Redesigning a minibinder against a conjugal transfer nickase/helicase

The target is a conjugal transfer nickase/helicase domain-containing protein from Enterobacterales.

Target sequence: MYLYLLSLTCLPHFSAKPQSEKAVNTEIPEESFWHWLVSSVDDGRLTVNAQDSLVHIIKQHVFVRTPDCFYRYLATKPNAKMDKDDIQKNFEALNRHHSRNGKGIYIYHKYESEKKDGRFIKIFGYMIPLTLIFTHGTIPNDSKWPSDNK

Starting binder: MIFKRIRRRFFYRRAYRYLKDYLDSLEKNGSPDKINAARLKLAKFLAKHSKDYSELQYVLYILEDAQSPESRESIFILKQILKDIEKELA

Backbone model:
Amino acid sequence: MYLYLLSLTCLPHFSAKPQSEKAVNTEIPEESFWHWLVSSVDDGRLTVNAQDSLVHIIKQHVFVRTPDCFYRYLATKPNAKMDKDDIQKNFEALNRHHSRNGKGIYIYHKYESEKKDGRFIKIFGYMIPLTLIFTHGTIPNDSKWPSDNK
Amino acid sequence: MIFKRIRRRFFYRRAYRYLKDYLDSLEKNGSPDKINAARLKLAKFLAKHSKDYSELQYVLYILEDAQSPESRESIFILKQILKDIEKELA
């Protein structure tokens, strides 16, 4: 979204107050991780439910792999002063994810095979209610790739 | 618990060294053979040892992307992961 302070194209909304370079070394506010996540799922920059996807639908939630998604976002902001831990902390402070143990990081197994036998890795992520990500569209089916941790 | 932390630190220390060697080979304009050797050493170590360590899994994911493992974006992410591993070892 290019807009003067993220509003409509109308120039005077957040018109150039003569704020110094010090206060606006980044005159355009950086897109937050949350907005980047929602928009990336919507426009396909983050695929959903594929074997190599970082985002999966699980039991009425959107599973968002960590730290993977935070690093992916950080790479879109190479001049940002924040690091991955800052982004993760800011995300957790929004309190939009489901939390059972304070941090809210869930673990699933992802098998190489669709038969869910043989080799697997542990995948880590946050569980976000579907309606916070998919506000107006068709909700995808559950992913076949993440398995319960058993 | 202490045993798990010691084991984690051991693998992160080795991952750090291999990842740093790979990134150094790219920055110093190493020969293609030298860069490939460093990449393969790192990838081989991670394929064996990264199952429980999500940052290390993501490094392996990036290295296995044959289309873009040396892209500017990939190198930036790998450098950020290197810094985060260093913090874990401190």
């Amino acid at each position: 979204m290019y807009l003067y302070l993220l509003s409509l194209t109308c120039l005077p909304h957040f018109s150039a107050k003569p704020q110094s370079e010090k206060a606006v070394n980044t005159e355009i506010p950086e897109e937050s991780f949350w907005h980047w996540l929602v928009s990336s799922v919507d426009d396909g920059r983050l695929t959903v439910n594929a074997q190599d996807s970082l985002v999966h639908i699980i039991k009425q939630h959107v599973f968002v792999r960590t730290p993977d998604c935070f690093y992916r976002y950080l790479a879109t902001k190479p001049n940002a002063k924040m690091d991955k831990d800052d982004i993760q902390k800011n995300f957790e402070a929004l309190n939009r994810h489901h939390s059972r143990n304070g941090k809210g990081i869930y673990i699933y197994h992802k098998y190489e095979s669709e038969k869910k036998d043989g080799r697997f890795i542990k995948i880590f992520g946050y569980m976000i209610p579907l309606t916070l990500i998919f506000t107006h569209g068709t909700i995808p089916n559950d992913s076949k790739w993440p398995s319960d941790n058993k | 618990m202490i045993f798990k932390r010691i084991r984690r630190r051991f693998f992160y220390r080795r991952a750090y060294r291999y990842l740093k060697d790979y990134l150094d080979s790219l920055e110093k304009n190493g020969s293609p053979d030298k860069i490939n050797a460093a990449r393969l050493k790192l990838a081989k170590f991670l394929a064996k040892h990264s199952k429980d360590y999500s940052e290390l899994q993501y490094v392996l994911y990036i290295l296995e992307d044959a289309q873009s493992p040396e892209s500017r974006e990939s190198i930036f992410i790998l450098k950020q992961i290197l810094k985060d591993i260093e913090k874990e070892l401190a």

All structures and binding effects here are computed, and only experiments could confirm them.

Step 1. Does the starting binder fare better or worse with Ser54Tyr and Ile81Tyr? Result: Far worse; predicted binding drops. Ser54, in the binder's third helix, originally rests against target Phe124, while Ile81, in the fourth, meets target Tyr71. The variant has no reliable bound arrangement. Either new ring could be too bulky for its site, and the starting design remains the running best.

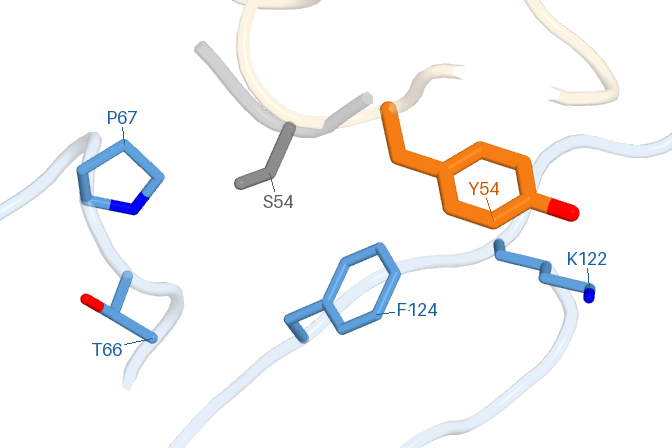
Ser54Tyr, overlaid on the earlier design's pose, near target Pro67, Lys122 and Phe124, with the old side chain gray, the new one orange and target residues blue. Each close-up shows one of several predicted models, with close polar atoms joined by dashes; the text follows the consensus of the predictions, so the two can differ.

Step 2. Do Ser54Arg and Ile81Val strengthen, weaken or preserve binding? Result: They weaken it greatly, by this estimate. Arginine brings a long, charged side chain to the spot beside target Phe124, and valine offers target Tyr71 less hydrophobic surface than isoleucine. Either might upset the fit, but with no dependable model of the complex, that is only an inference.

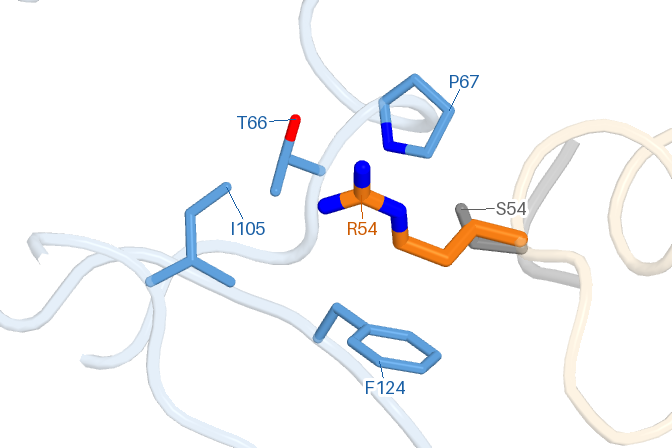
Ser54Arg near target Thr66, Pro67, Ile105 and Phe124.

Step 3. Is Gln67Glu with Phe76Ile a gain or a loss? Result: Seemingly a large loss in predicted binding. The binder's Gln67 sits in a loop with no lasting hold on the target, whereas its Phe76, in the fourth helix, covers target Leu74, Ala75 and Pro78. The variant finds no convincing placement, so the effects of the added charge and the missing ring cannot be separated.

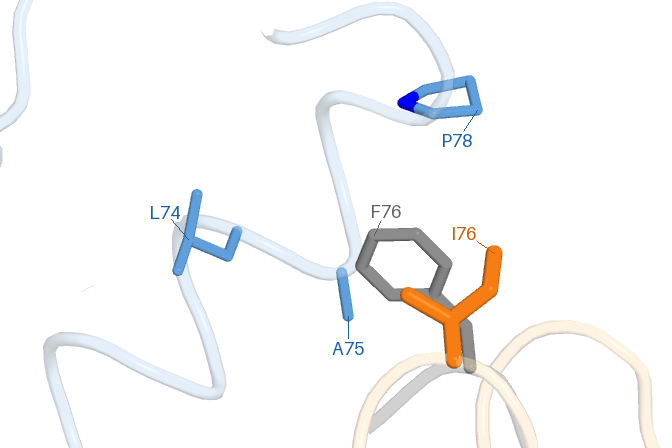
Phe76Ile beside target Leu74, Ala75 and Pro78.

Step 4. Should Lys51Trp with Phe76Val count as a downgrade from the running best? Result: Yes, a steep predicted downgrade. The binder's Lys51, in a loop, only grazes target Phe120, Ile121 and Lys122. Tryptophan may be hard to accommodate there, and valine at 76 may be too short to reach the patch around target Ala75. How this variant would dock is unresolved.

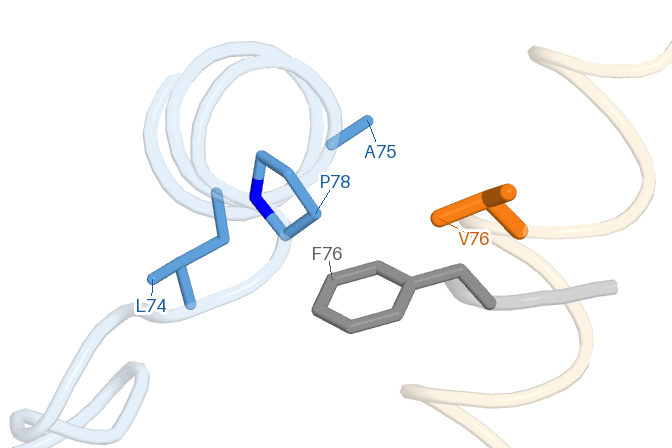
Phe76Val beside target Leu74, Ala75 and Pro78.

Step 5. Would Tyr58Phe and Ile77Phe bind better or worse than the running best? Result: Much worse, according to the prediction. Tyr58, in the binder's third helix, lies against target Asp68 and Tyr71 and hydrogen bonds to target Arg72. Ile77, in the fourth, touches target Tyr71 and Ala75. Removing the hydroxyl at 58 or crowding 77 with a ring could explain why no trustworthy complex emerges.

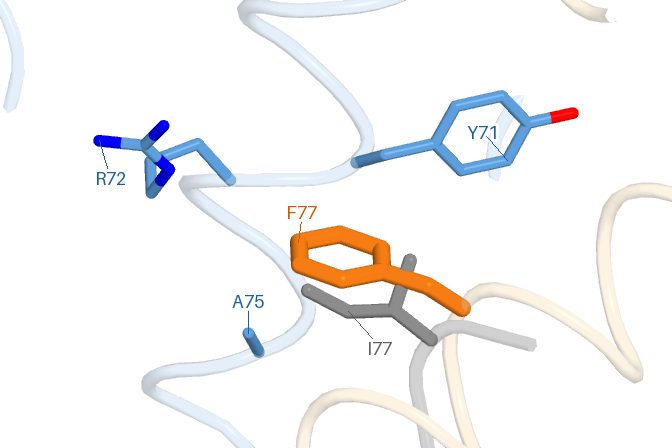
Ile77Phe near target Tyr71, Arg72 and Ala75.

Step 6. What is the estimated effect of Lys51Ala and Gln80Leu on binding? Result: They strengthen it, by this estimate, and both carry forward. The binder's Ala51 just brushes target Lys122, and no longer places a positive charge beside it. In the fourth helix, Gln80 contacts target Tyr71 and Leu74; Leu80 keeps only Tyr71 in this model, but gives that ring a nonpolar partner. Either change could help. Elsewhere, binder Glu73 trades target Ala75 for a salt bridge with target Arg72, while binder Phe76 loses target Leu74 and binder Lys87 loses its bridge to target Asp85.

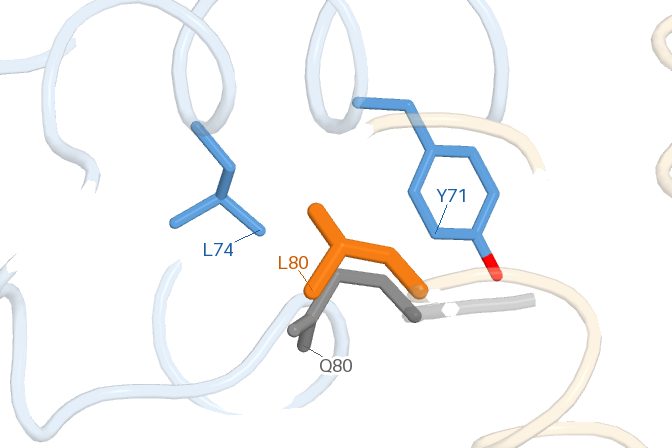
Gln80Leu next to target Tyr71 and Leu74.

Step 7. Do Tyr61Arg and Ile77Val add up to a gain or a loss? Result: Seemingly a loss in computed binding. In the running best, third-helix Tyr61 lies on target Asp52 and Leu54 and hydrogen bonds to that aspartate's backbone. Arg61 gives this up for a salt bridge with target Asp68, and comes close to the like-charged target Arg65. Binder Val77 retains target Tyr71 and Ala75 but not Arg72, which also loses its bridge to binder Glu73. The new charge pair apparently cannot cover these costs.

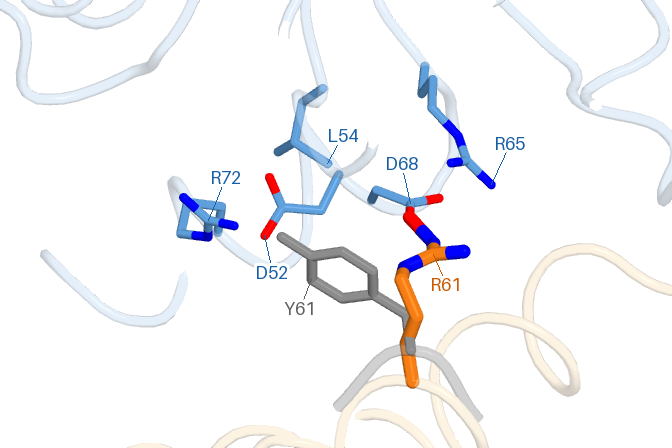
Tyr61Arg among target Asp52, Leu54, Arg65, Asp68 and Arg72.

Step 8. Is the variant with Tyr58Asn and Ala66Ile a downgrade? Result: Yes, a major one in the prediction. The binder's Ala66 is a loop residue with no persistent target contact, but its Tyr58 rests on target Asp68 and Tyr71. Asparagine can hydrogen bond yet cannot replace a ring's broad surface. That makes 58 the likelier cause, though no reliable binding mode is available to check.

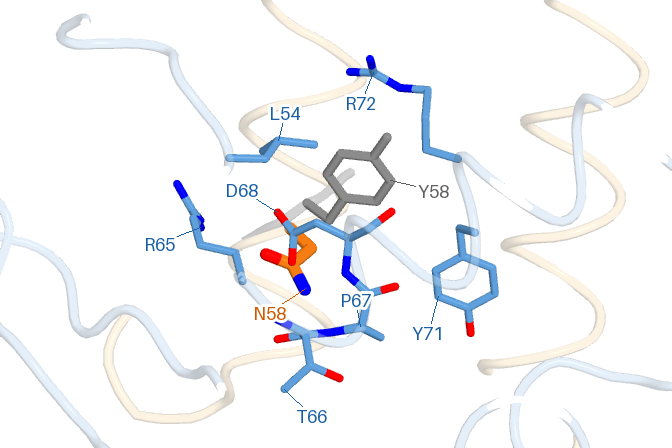
Tyr58Asn, overlaid on the earlier design's pose, near target Pro67, Asp68, Tyr71 and Arg72.

Step 9. With Ala51Leu and Asp84Glu, does the binder do better or worse? Result: Worse; modelled binding drops. Leu51 makes fuller contact with target Ile121 and Lys122 than alanine does, and binder Glu55 and Glu73 pick up target Tyr71 and Ala75, respectively. However, the binder's Asp84, in the fourth helix, both touches and hydrogen bonds to target Tyr71. The longer glutamate loses these interactions and sits near target Asp83 and Asp85, where repulsion may help outweigh the added packing.

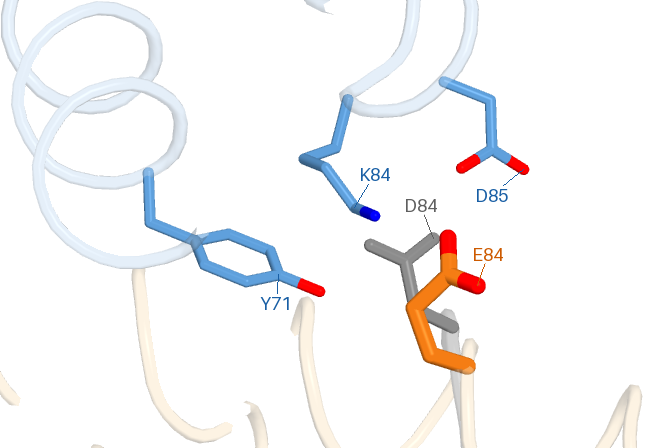
Asp84Glu near target Tyr71, Lys84 and Asp85.

Step 10. Are Gln57Glu and Asp84Glu expected to strengthen, weaken or preserve binding? Result: They weaken it sharply, by this estimate. Gln57, in the binder's third helix, only skims target Ile121 and Lys122 in the running best, and glutamate swaps its amide for a charge. Glutamate at 84 may again miss the hydrogen bond to target Tyr71. The variant's position on the target is too uncertain to tell.

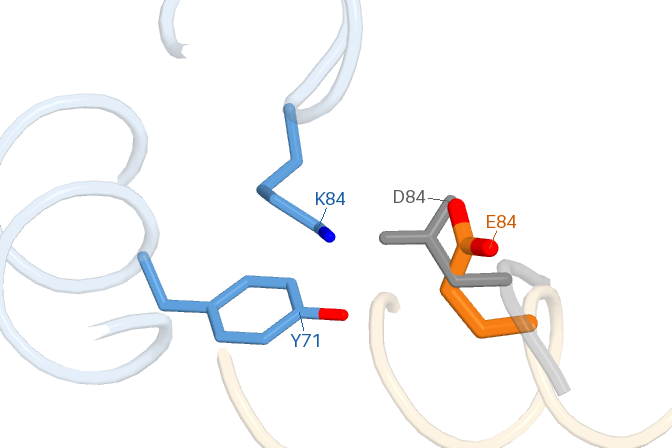
Asp84Glu beside target Tyr71 and Lys84.

Step 11. Would Ala51Glu with Ile81Lys be a gain or a loss? Result: Seemingly a heavy loss in expected binding, with no credible docked structure. Glutamate at binder position 51 could in principle pair with target Lys122, which alanine scarcely reaches. Lysine at 81, though, puts a charge where isoleucine presses against target Tyr71, plausibly a poor trade beside that ring.

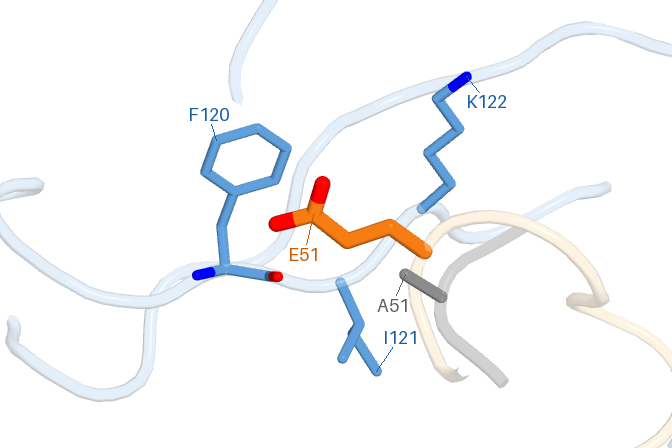
Ala51Glu, overlaid on the earlier design's pose, near target Phe120, Ile121 and Lys122.

Step 12. Should Ser54Pro with Phe76Ile be considered a downgrade? Result: No, a predicted upgrade, and this becomes the running best. The binder's Pro54 keeps serine's contact with target Phe124 and adds target Pro67, which binder Glu55 largely releases. A compact, nonpolar ring may suit this spot better than tyrosine or arginine. Binder Ile76 holds target Ala75 but gives up target Pro78. Phe76Ile is also part of the loss in step 3, so its accompanying change or the surrounding sequence evidently matters.

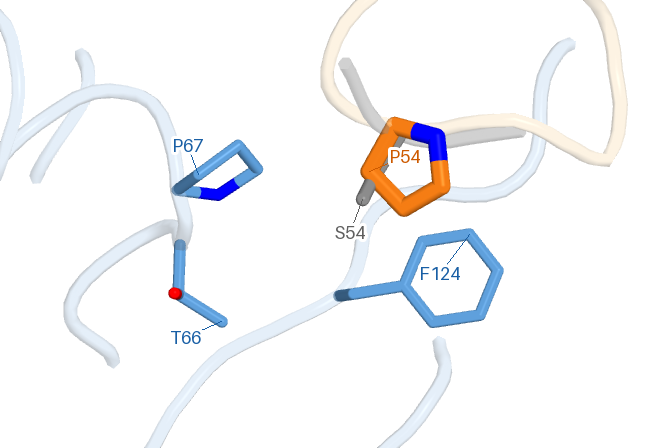
Ser54Pro beside target Thr66, Pro67 and Phe124.

Step 13. Do Asp52Glu and Asp84Leu make for better or worse binding? Result: Far worse; predicted binding drops. The binder's Asp52, in a loop, forms a salt bridge with target Lys122, and glutamate keeps the charge but alters the reach. Leucine at 84 removes a negative charge near target Asp83, but cannot hydrogen bond to target Tyr71. No well-defined complex results, and either polar anchor could be the reason.

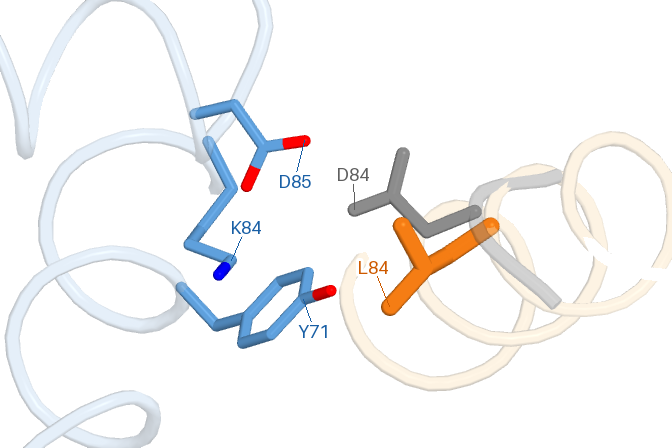
Asp84Leu near target Tyr71, Lys84 and Asp85.

Step 14. What do Glu55Phe and Ile81Val do to binding? Result: They weaken it substantially, by this estimate. Third-helix Glu55 hardly meets target Pro67 and Tyr71, whereas Phe55 settles against both, and binder Val81 still reaches Tyr71. Binder Tyr58 regains its hydrogen bond to target Arg72 as binder Glu73 loses its salt bridge there, and binder Asp84 is no longer close to target Asp83. These contacts do not explain so large a drop, although Ile81Val also features in the loss at step 2.

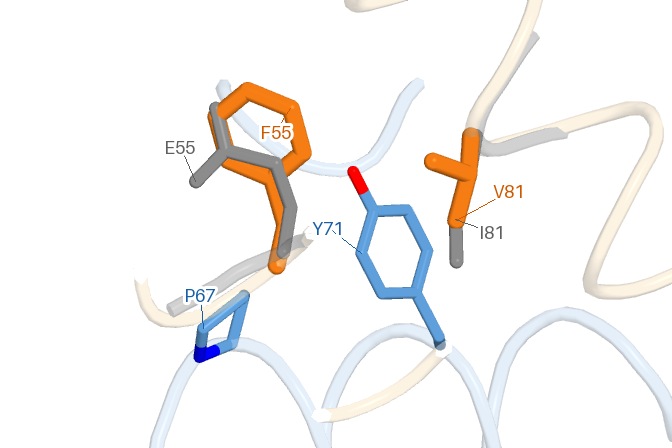
Glu55Phe and Ile81Val around target Pro67 and Tyr71.

Step 15. Is Glu55Met with Ala90Gln a gain or a loss? Result: Seemingly a gain in predicted binding, and both changes are kept. The binder's Met55 lies against target Tyr71, which glutamate only grazes, and its flexible, nonpolar side chain plausibly molds to the ring. Binder Asp84 also escapes its closeness to target Asp83. Position 90, at the binder's end, has no stable target contact before or after, so methionine is the likelier contributor, though it is not tested alone.

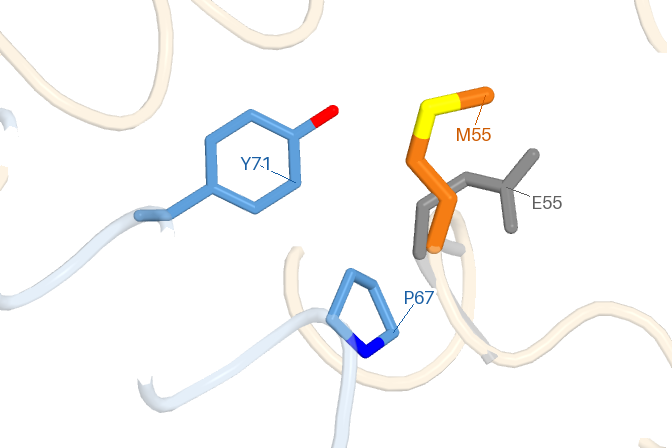
Glu55Met beside target Pro67 and Tyr71.

Step 16. Does Arg39Lys with Leu80Gln count as a downgrade from the running best? Result: Yes, a large computed downgrade. Position 39, in the binder's second helix, makes no steady contact either way. Binder Gln80 touches target Tyr71 and Leu74, as Leu80 does in the running best, but with a polar amide. Binder Ala51 gains a backbone hydrogen bond with target Lys122 and binder Glu73 meets target Ala75, while binder Tyr61 loses its hydrogen bond to target Asp52 and binder Ile77 leaves target Arg72. Together with step 6, this suggests a preference for leucine at 80.

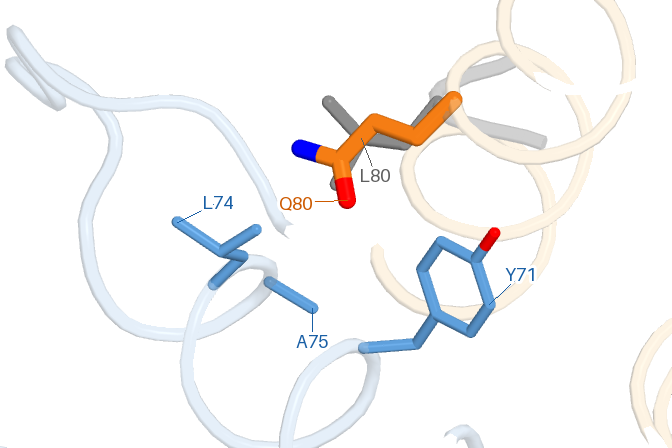
Leu80Gln near target Tyr71, Leu74 and Ala75.

The best design overall comes from step 15 and carries Lys51Ala, Ser54Pro, Glu55Met, Phe76Ile, Gln80Leu and Ala90Gln. It is predicted to bind far better than the starting binder, with a confidently modelled interface.

Final binder: MIFKRIRRRFFYRRAYRYLKDYLDSLEKNGSPDKINAARLKLAKFLAKHSADYPMLQYVLYILEDAQSPESRESIIILKLILKDIEKELQ

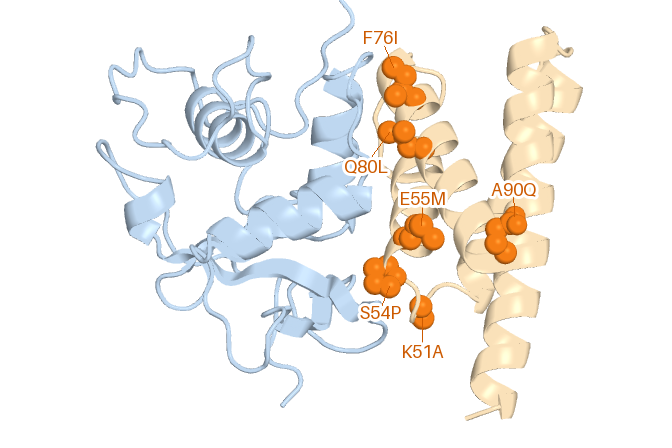
The whole final complex, with the target pale blue, the binder pale orange and side chains that differ from the start as orange spheres.

So what does this target want? The predictions favor surrounding its Tyr71 with hydrophobic side chains from the binder's third and fourth helices: Met55, Tyr58, Ile77, Leu80 and Ile81, with the short Asp84 supplying a hydrogen bond. Around that center, they favor compact Pro54 on target Phe124, Ile76 on target Ala75, and Tyr61 on target Asp52 and Leu54. Binder Asp52 and Lys87 add salt bridges to target Lys122 and Asp83, respectively, and position 51 does best as a small alanine.

The predictions disfavor long or bulky residues at binder position 54, glutamine at 80, and every tested replacement of Tyr58, Tyr61, Ile77, Ile81 or Asp84. Since changes always come in pairs, these preferences are inferences. Added packing or a new salt bridge does not guarantee better predicted binding, especially when it comes at the cost of an existing hydrogen bond or puts like charges together.